The site on the bacterial ribosomal-processing cysteine protease Prp poses a two-sided problem: a binder must bury a greasy, aromatic patch on a helix while also satisfying a cluster of acidic side chains beside it. Prp trims a ribosomal protein in some bacteria.

Target sequence: MIRIATNGLTACQITGHAGYAPKGSDIVCAAVTGIWIGLGFSLEAHSDCLIDVKEIDDGYTMTISHPDASSDLLMKAFITSVSVIADSYPKHIKVITS

The apolar part of the site is formed by the target's Trp36, Ile37, Gly40 and Phe41 on the helix, with Ile51 and Val53 on a neighboring strand. Around it lie Glu44, Asp48, Asp52 and Glu55, which favor positive charge or hydrogen-bond donors. Tyr60 offers a further aromatic surface.

The binder was a nanobody, a single antibody domain that reaches its target mainly through three loops, CDR1 to CDR3. Residues are numbered sequentially along each chain, not by an antibody scheme.

Starting nanobody sequence: QVKLEESGGGSVQTGGSLRLTCAASGRSISRFVMGWFRQAPGKEREFVSGISKDGSTTGYADSVKGRFTISRDNAKNTVDLQMNSLKPEDTAIYYCAASIFFDVRFAGYPYAYWGQGTQVTVSS

This is the structural model for those sequences.
């Protein structure tokens, strides 16, 4: 199962694996990974926030310092995007907002 | 956004050396994993070398290990590739690239920012 934890605007963490199909053929894992990568590069390209991406034991943490209106919108878009996927594959993805 | 420009390319004979420099502007490279890639005519672009944000971890393609050395200077906003013992097979356009994602193989995650490339030609 992929676990996505976020405080809404300034931090998110992605851990685990979808377990939907074998590695290389897992469309659920690929969809979430693509959205995750897109968030990171969109924050870098389209906001003036400072992002820190850190590898952890079974995933990644992304934190934002100096957030701005663009980073807030991009974080909301990220949460919407992964929530749509999680609703379609509830056995494989969980989104946790704190 | 970060803008990357490569320099230091040129022509050398087999066994020669070149030093490539990637100069960054717009943002500090301290926030990025940096890599060098190359593309020979008729071939796909391939990974050459990578370096972590703080420079503590480096990686090399097997074909260049022991001959090439990557380094970074975050204060100068540059990344260098020292290329020694050059071979005709090293002839390619060399690209500097930046990513916000770290992977121990330096090519497991995509790179988003790319320079225009610098030509390296190694004659026999």
């Amino acid at each position: 199962m992929i676990r996505i934890a976020t405080n809404g605007l300034t931090a998110c963490q992605i851990t685990g694996h979808a377990g939907y199909a074998p590695k290389g053929s897992d469309i659920v894992c690929a969809a979430v990974t693509g959205i995750w990568i897109g968030l990171g590069f969109s924050l870098e390209a389209h906001s003036d926030c400072l992002i820190d991406v850190k590898e952890i034991d079974d995933g990644y943490t992304m934190t934002i310092s100096h957030p701005d209106a663009s980073s807030d919108l991009l974080m909301k878009a990220f949460i919407t995007s992964v929530s749509v996927i999680a609703d379609s594959y509830p056995k494989h993805i969980k989104v946790i907002t704190s | 956004q970060v803008k990357l420009e490569e320099s230091g390319g040129g022509s050398v004979q087999t066994g020669g050396s070149l030093r490539l420099t990637c100069a960054a502007s717009g943002r500090s490279i301290s926030r990025f994993v940096m890599g060098w890639f190359r593309q020979a005519p008729g071939k796909e672009r391939e990974f050459v070398s990578g370096i972590s944000k703080d420079g503590s971890t480096t990686g090399y393609a097997d074909s260049v290990k022991g001959r090439f050395t990557i380094s970074r200077d975050n204060a100068k906003n540059t990344v260098d590739l020292q290329m020694n013992s050059l071979k005709p097979e090293d002839t390619a356009i060399y690209y500097c690239a930046a990513s916000i994602f770290f992977d121990v193989r330096f090519a497991g995650y995509p790179y988003a920012y790319w320079g225009q490339g610098t030509q390296v030609t190694v004659s026999s």

In the starting model, CDR3 supplied most of the apolar contact: the binder's Ile100 lay against Gly40, Phe41, Glu44 and Ile51, and its Phe101 against Trp36, Ile37, Phe41, Val53 and Met62. In CDR1, Arg27 formed salt bridges with Glu44 and Asp48. All the structures here, and every gain or loss in binding, were computed; none was measured. Each variant was compared with the baseline, the best design up to that point.

The binder's Ser99, in CDR3, was edited by Ser99Ala. Predicted binding was far weaker than the baseline's. Ser99 had made only slight contact with the target's Phe41, and the variant could not be placed confidently on the site. So small a contact does not explain so large a loss, and the starting design remained the baseline.

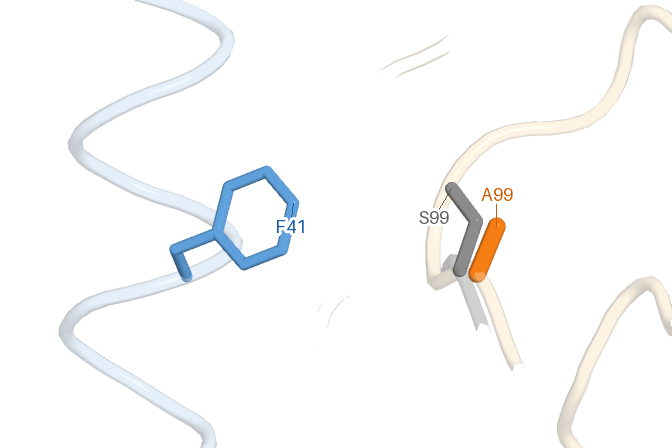
Ser99Ala in the binder, with the old side chain in gray, the new one in orange and the target's Phe41 in blue. Here and below, any dashes link polar atoms that lie close in one sampled model; the discussion ignores those that don't recur across predictions.

Next came Ile100Thr, also in CDR3. In silico it underperformed the baseline by a wide margin. Ile100 had packed against Gly40, Phe41, Glu44 and Ile51, whereas no reliable pose was obtained with threonine. A likely reason is polarity, since threonine brings a hydroxyl group to a largely apolar pocket. The baseline did not change.

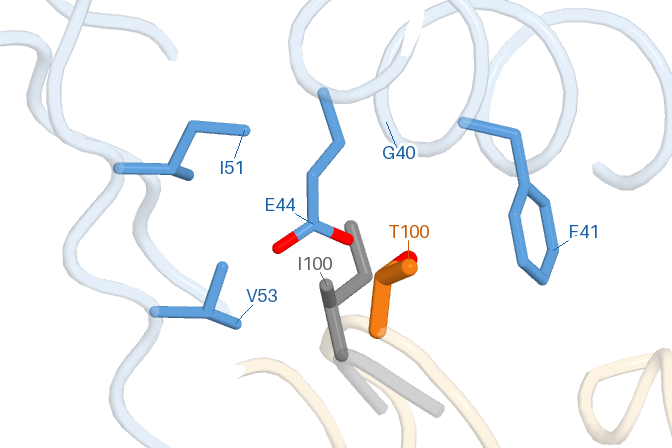
Ile100Thr in the binder, with the target's Gly40, Phe41, Glu44, Ile51 and Val53.

Three neighboring CDR3 edits were then combined: Phe101Tyr, Phe102Tyr and Asp103Ser. Predicted binding was essentially unchanged. Tyr101 kept most of the aromatic packing of Phe101, and its side chain hydrogen-bonded to the backbone of Trp36, Ile37 and Gly40. Tyr102 packed on Glu55, and its own backbone hydrogen-bonded to Tyr60. Meanwhile, Arg27 lost its hydrogen bond to the backbone of Ser47. The gains and losses may have offset one another, and the baseline was kept.

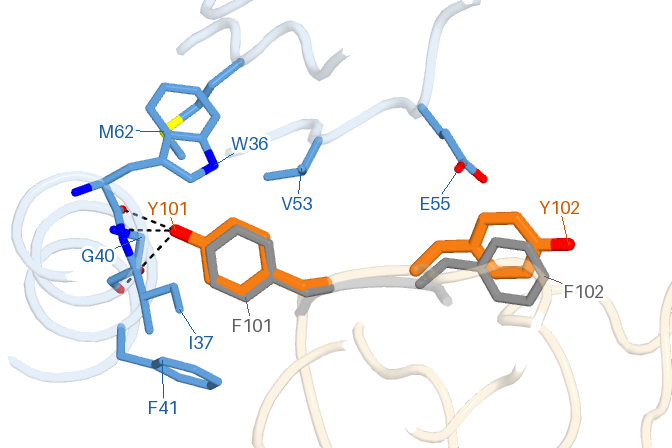
Phe101Tyr and Phe102Tyr in the binder, with target residues including Trp36, Ile37, Phe41, Val53 and Glu55.

Another variant joined Arg31Met in CDR1 to Ser99Val and Phe101Trp in CDR3. The combination was predicted to be severely damaging. In the baseline, Arg31 grazed Leu50, Ser99 grazed Phe41, and Phe101 was deeply engaged with the apolar patch. With no trustworthy pose for the variant, the contacts cannot show which edit was responsible. The baseline stood.

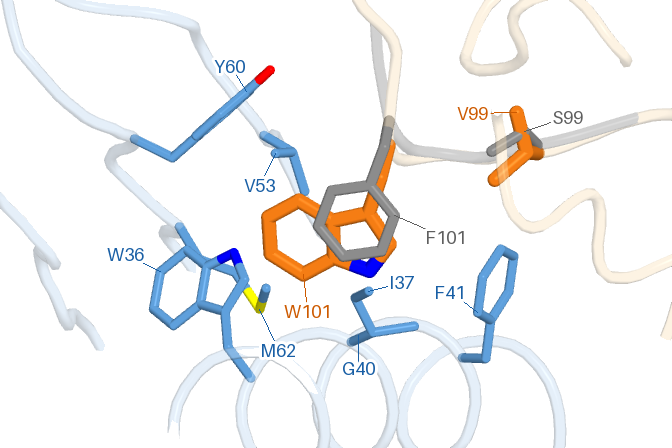
Phe101Trp and Ser99Val in the binder, laid onto the earlier design's pose, with target residues including Trp36, Ile37, Phe41 and Val53.

Lys53Arg in CDR2 was tried with Ile100Thr and Phe102Leu in CDR3. Predicted binding fell steeply. Lys53 had lightly touched Asp52 and Val53, and Phe102 had lightly touched Glu55 and Tyr60. Ile100Thr had already been severely damaging alone, so its return is a plausible contributor, but the other two edits were not tested separately. The model again gave no dependable placement, and the baseline was retained.

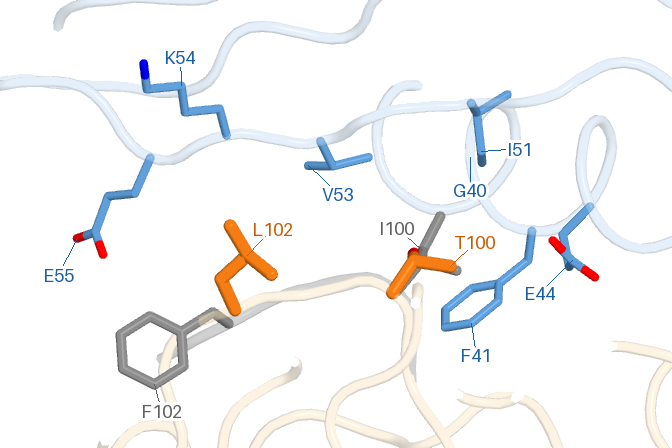
Ile100Thr and Phe102Leu in the binder, laid onto the earlier design's pose, with target residues including Phe41, Glu44, Ile51 and Glu55.

The next variant combined Lys53Ala, Ser99Asp and Tyr109Ile. It, too, was predicted to bind far more weakly than the baseline. Tyr109, in CDR3, had packed on Ile37 and Tyr60, while Lys53 and Ser99 had made only marginal contacts. Without a confident pose, the loss cannot be divided among the three, and the starting design was still the one to beat.

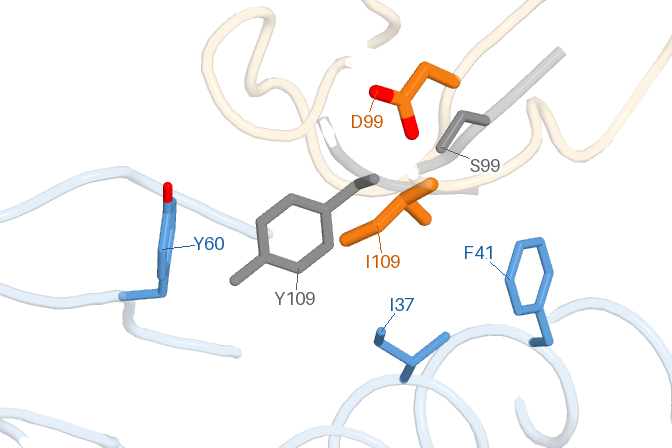
Tyr109Ile and Ser99Asp in the binder, with the target's Ile37, Phe41 and Tyr60.

Three more CDR3 edits followed together: Phe102Glu, Val104Arg and Ala112Gly. Predicted binding improved, and this variant became the new baseline. Val104 had no steady contact with the target, but Arg104 packed on Glu55 and formed a salt bridge with it, while its backbone hydrogen-bonded to the same residue. Glu102 still only brushed Glu55 and Tyr60, and Gly112 touched Phe41 less than alanine had. The new opposite-charge pairing probably helped, though the edits were not separated.

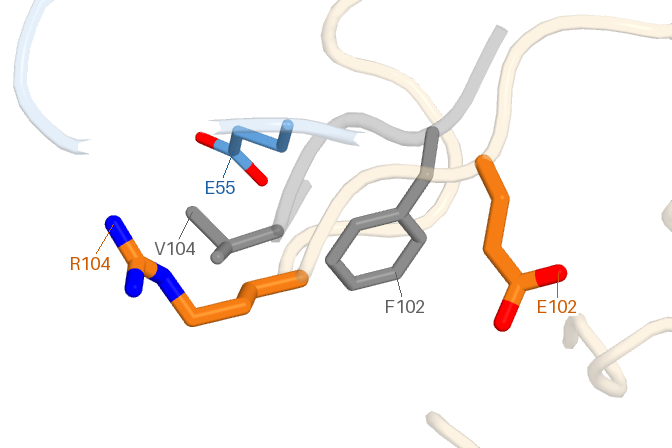
Phe102Glu and Val104Arg in the binder, with the target's Glu55.

Ser99Ala was now made in this new background. This time it was predicted to be tolerated, with binding about equal to the baseline's. Both serine and alanine made the same slight contact with Phe41. The same edit had been severely damaging in the starting design, so its predicted effect depends on the surrounding sequence, for reasons the contacts do not reveal. The baseline stayed as it was.

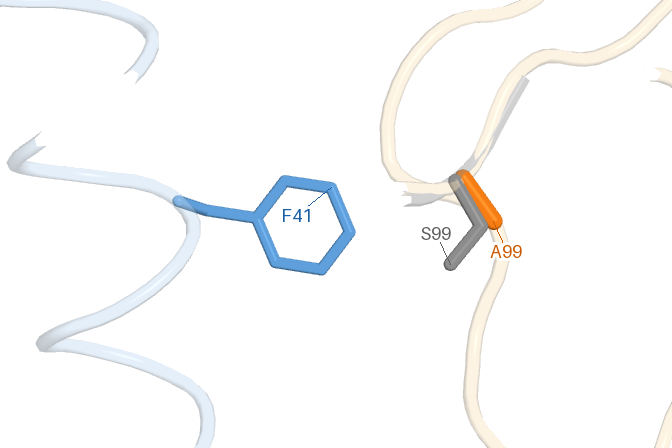
Ser99Ala in the binder's later background, with the target's Phe41.

Arg31Lys in CDR1 was combined with Asp103Lys and Tyr111Met in CDR3. The variant was predicted to impair binding. Arg31 had formed a salt bridge with Glu44, and its side chain had hydrogen-bonded to the backbone of Cys49; Lys31 had no steady contact. Lys103 only skimmed Glu55 and Tyr60, where Asp103 had packed on Tyr60, and position 111 still grazed Phe41. Losing the Arg31 contacts may have contributed, but no single edit can be blamed. The baseline was carried forward.

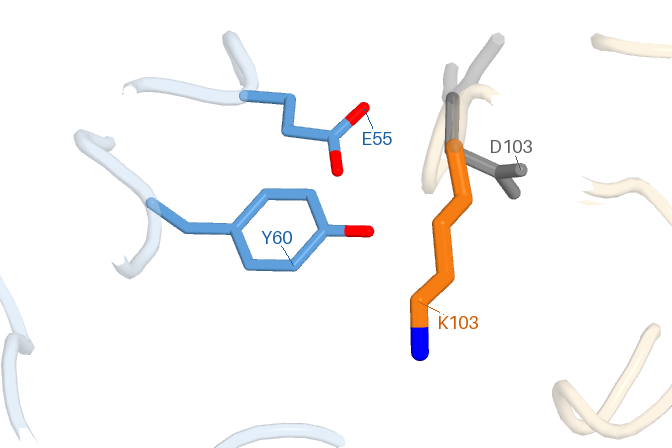
Asp103Lys in the binder, with the target's Glu55 and Tyr60.

Arg27Trp, in CDR1, was tested alone. Predicted binding was reduced. Arg27 had made salt bridges with Glu44 and Asp48, and its side chain had hydrogen-bonded to the backbone of Glu44 and Ser47. Trp27 made no steady contact. Replacing a positive charge with a neutral aromatic beside two acids is the likely cause, and new contacts from Lys53 and Phe101 did not make up for it. The baseline held.

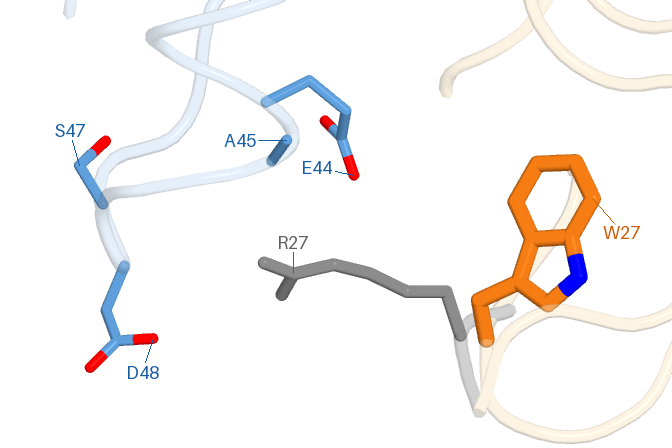
Arg27Trp in the binder, with the target's Glu44, Ala45, Ser47 and Asp48.

Position 100 was revisited with Ile100Val. The variant outperformed the baseline in silico and replaced it. Val100 packed on the same four residues as isoleucine: Gly40, Phe41, Glu44 and Ile51. Lys53 also gained a side-chain hydrogen bond to the backbone of Ile51. Valine is slightly smaller but still apolar, which suits this pocket, although the near-identical contacts do not fully explain the gain.

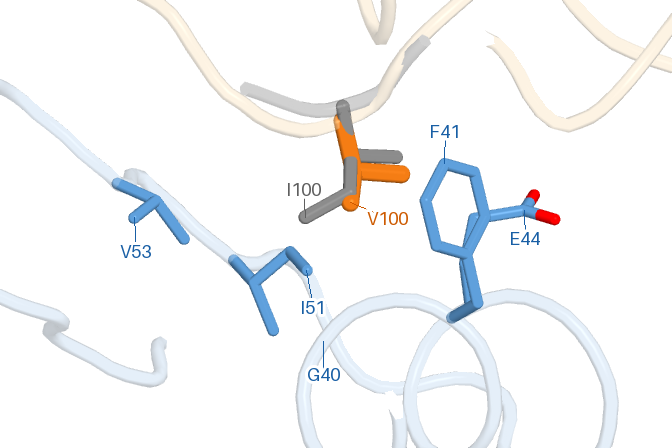
Ile100Val in the binder, with the target's Gly40, Phe41, Glu44, Ile51 and Val53.

Phe32Tyr in CDR1 was joined with Asp103Leu and Arg105Asn in CDR3. Predicted binding was weaker than the baseline's. Tyr32 kept its packing on Glu44 and added a hydrogen bond, Leu103 still packed on Tyr60, and position 105 had no steady contact before or after. Elsewhere, Tyr109 lost its contacts with Trp36 and Tyr60. That loss may matter, but the contacts do not identify the edit behind it. The baseline remained.

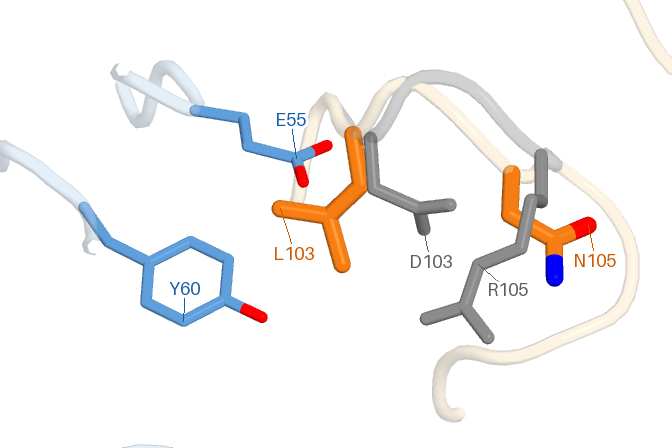
Asp103Leu and Arg105Asn in the binder, with the target's Glu55 and Tyr60.

Another CDR3 combination was Val100His, Tyr109Phe and Tyr113Glu. It was predicted to be highly damaging. His100 hydrogen-bonded to Glu44 but gave up the packing of Val100 on Gly40 and Phe41. Phe109 lost contact with Trp36. Tyr113 had packed on Phe41 and Glu44 and hydrogen-bonded to Glu44, while Glu113 barely reached Glu44. Placing a negative charge near that acid is a plausible part of the problem, but the edits were made together. The baseline was unchanged.

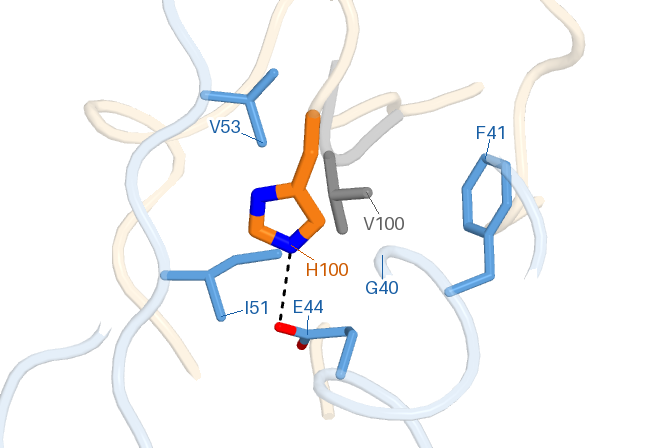
Val100His in the binder, with the target's Gly40, Phe41, Glu44, Ile51 and Val53.

Arg105Asn was then examined by itself. Predicted binding was unchanged. Neither side chain had steady contact with the target, which fits a neutral result. Arg104 gained a salt bridge with Asp57, while Tyr109 lost its hydrogen bond to Trp36. This also makes Arg105Asn alone an unlikely source of the earlier loss with Phe32Tyr and Asp103Leu. The baseline stayed in place.

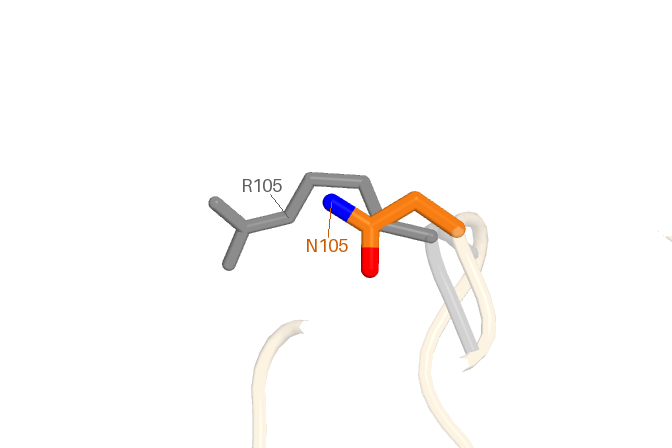
Arg105Asn in the binder, where no target residue is close enough to be drawn.

Tyr109Phe was likewise isolated. It was predicted to be tolerated, neither clearly better nor worse than the baseline. Phe109 kept the packing on Trp36, Ile37 and Tyr60 and lost only the hydrogen bond to Trp36. The retained aromatic contact probably accounts for most of what this position contributed. The baseline was not replaced.

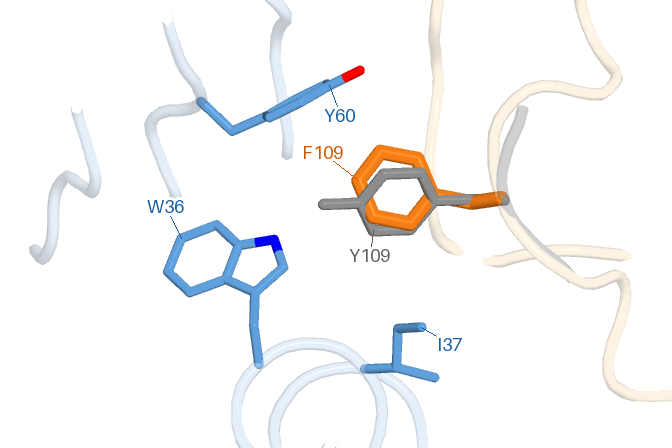
Tyr109Phe in the binder, with the target's Trp36, Ile37 and Tyr60.

Arg105Asn returned with Gly108Asp and Tyr109Ile, all in CDR3. Together they were predicted to be advantageous, and the variant became the baseline. The contacts do not readily explain this: positions 105 and 108 had no steady contact before or after, and Ile109 only grazed Tyr60 where tyrosine had packed broadly. Phe101 did gain contact with Tyr60, and Glu102 with Lys54, although Glu102 also sat near the like-charged Asp52. Since Arg105Asn had been neutral alone, the gain more likely involves Gly108Asp, Tyr109Ile or the combination.

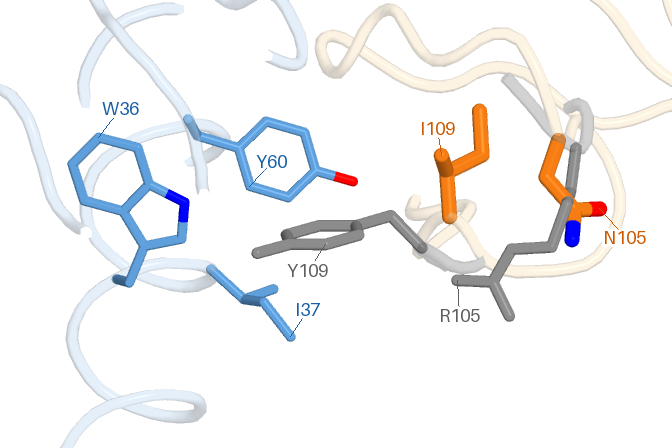
Tyr109Ile and Arg105Asn in the binder, with the target's Trp36, Ile37 and Tyr60.

Gly112Asp was tried as a single CDR3 edit. Predicted binding dropped sharply. Asp112 made more contact with Phe41 than glycine had, and Lys53 gained a salt bridge with Asp52, yet neither rescued the variant. A charged side chain against an aromatic, apolar surface is a likely liability. The baseline was kept.

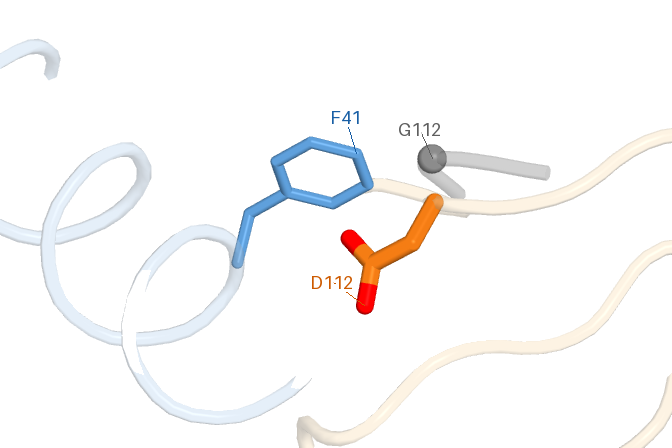
Gly112Asp in the binder, with the target's Phe41.

The best design overall was therefore the variant that introduced Arg105Asn, Gly108Asp and Tyr109Ile, on top of the earlier Phe102Glu, Val104Arg, Ala112Gly and Ile100Val. It was predicted to bind far more strongly than the starting design, with moderate confidence in the modeled interface.

Best design sequence: QVKLEESGGGSVQTGGSLRLTCAASGRSISRFVMGWFRQAPGKEREFVSGISKDGSTTGYADSVKGRFTISRDNAKNTVDLQMNSLKPEDTAIYYCAASVFEDRNFADIPYGYWGQGTQVTVSS

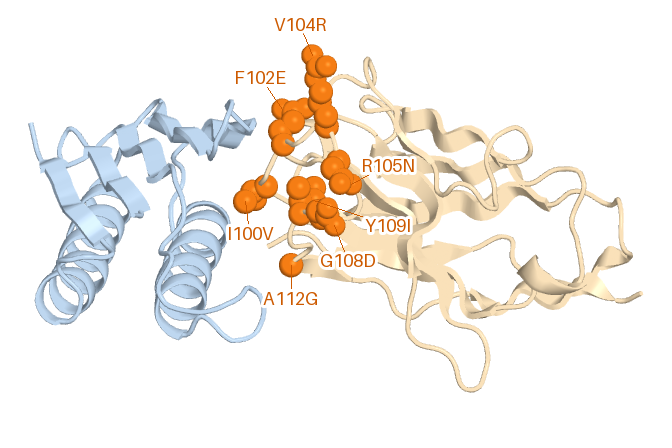
The whole complex, with the target in pale blue, the binder in pale orange and the side chains that differ from the start as orange spheres.

What this target wants from a binder, as far as the predictions go, is an apolar CDR3 core flanked by positive charge. At position 100 they favor a compact, branched, apolar side chain: valine outperformed isoleucine, threonine was severely damaging alone, and histidine appeared only in a failed combination. Position 101 carries the broadest contact with the helix and suits phenylalanine; tyrosine was tolerated alongside other edits, while tryptophan occurred only in a damaging group.

Beside the acids, arginine at position 27 is well supported by the single edit that removed it. Arginine at 31 also fits, though its replacements were never isolated. Arginine at 104 can pair with Glu55, but its benefit came with two other edits, and in the best design only its backbone hydrogen bond to Glu55 remained. Tyrosine at 113 bridges Phe41 and Glu44, and glutamate there was tested only in a losing combination.

Position 112 should stay small and uncharged, since aspartate was strongly disfavored. Position 109 is less settled: phenylalanine was neutral, while isoleucine appeared in both a damaging and an advantageous combination. Position 105 tolerates asparagine, and the effect of alanine at 99 depends on background. Overall, the predictions favor keeping polar groups out of the pocket around position 100, keeping negative charge away from Phe41, and preserving the positive charge that faces Glu44.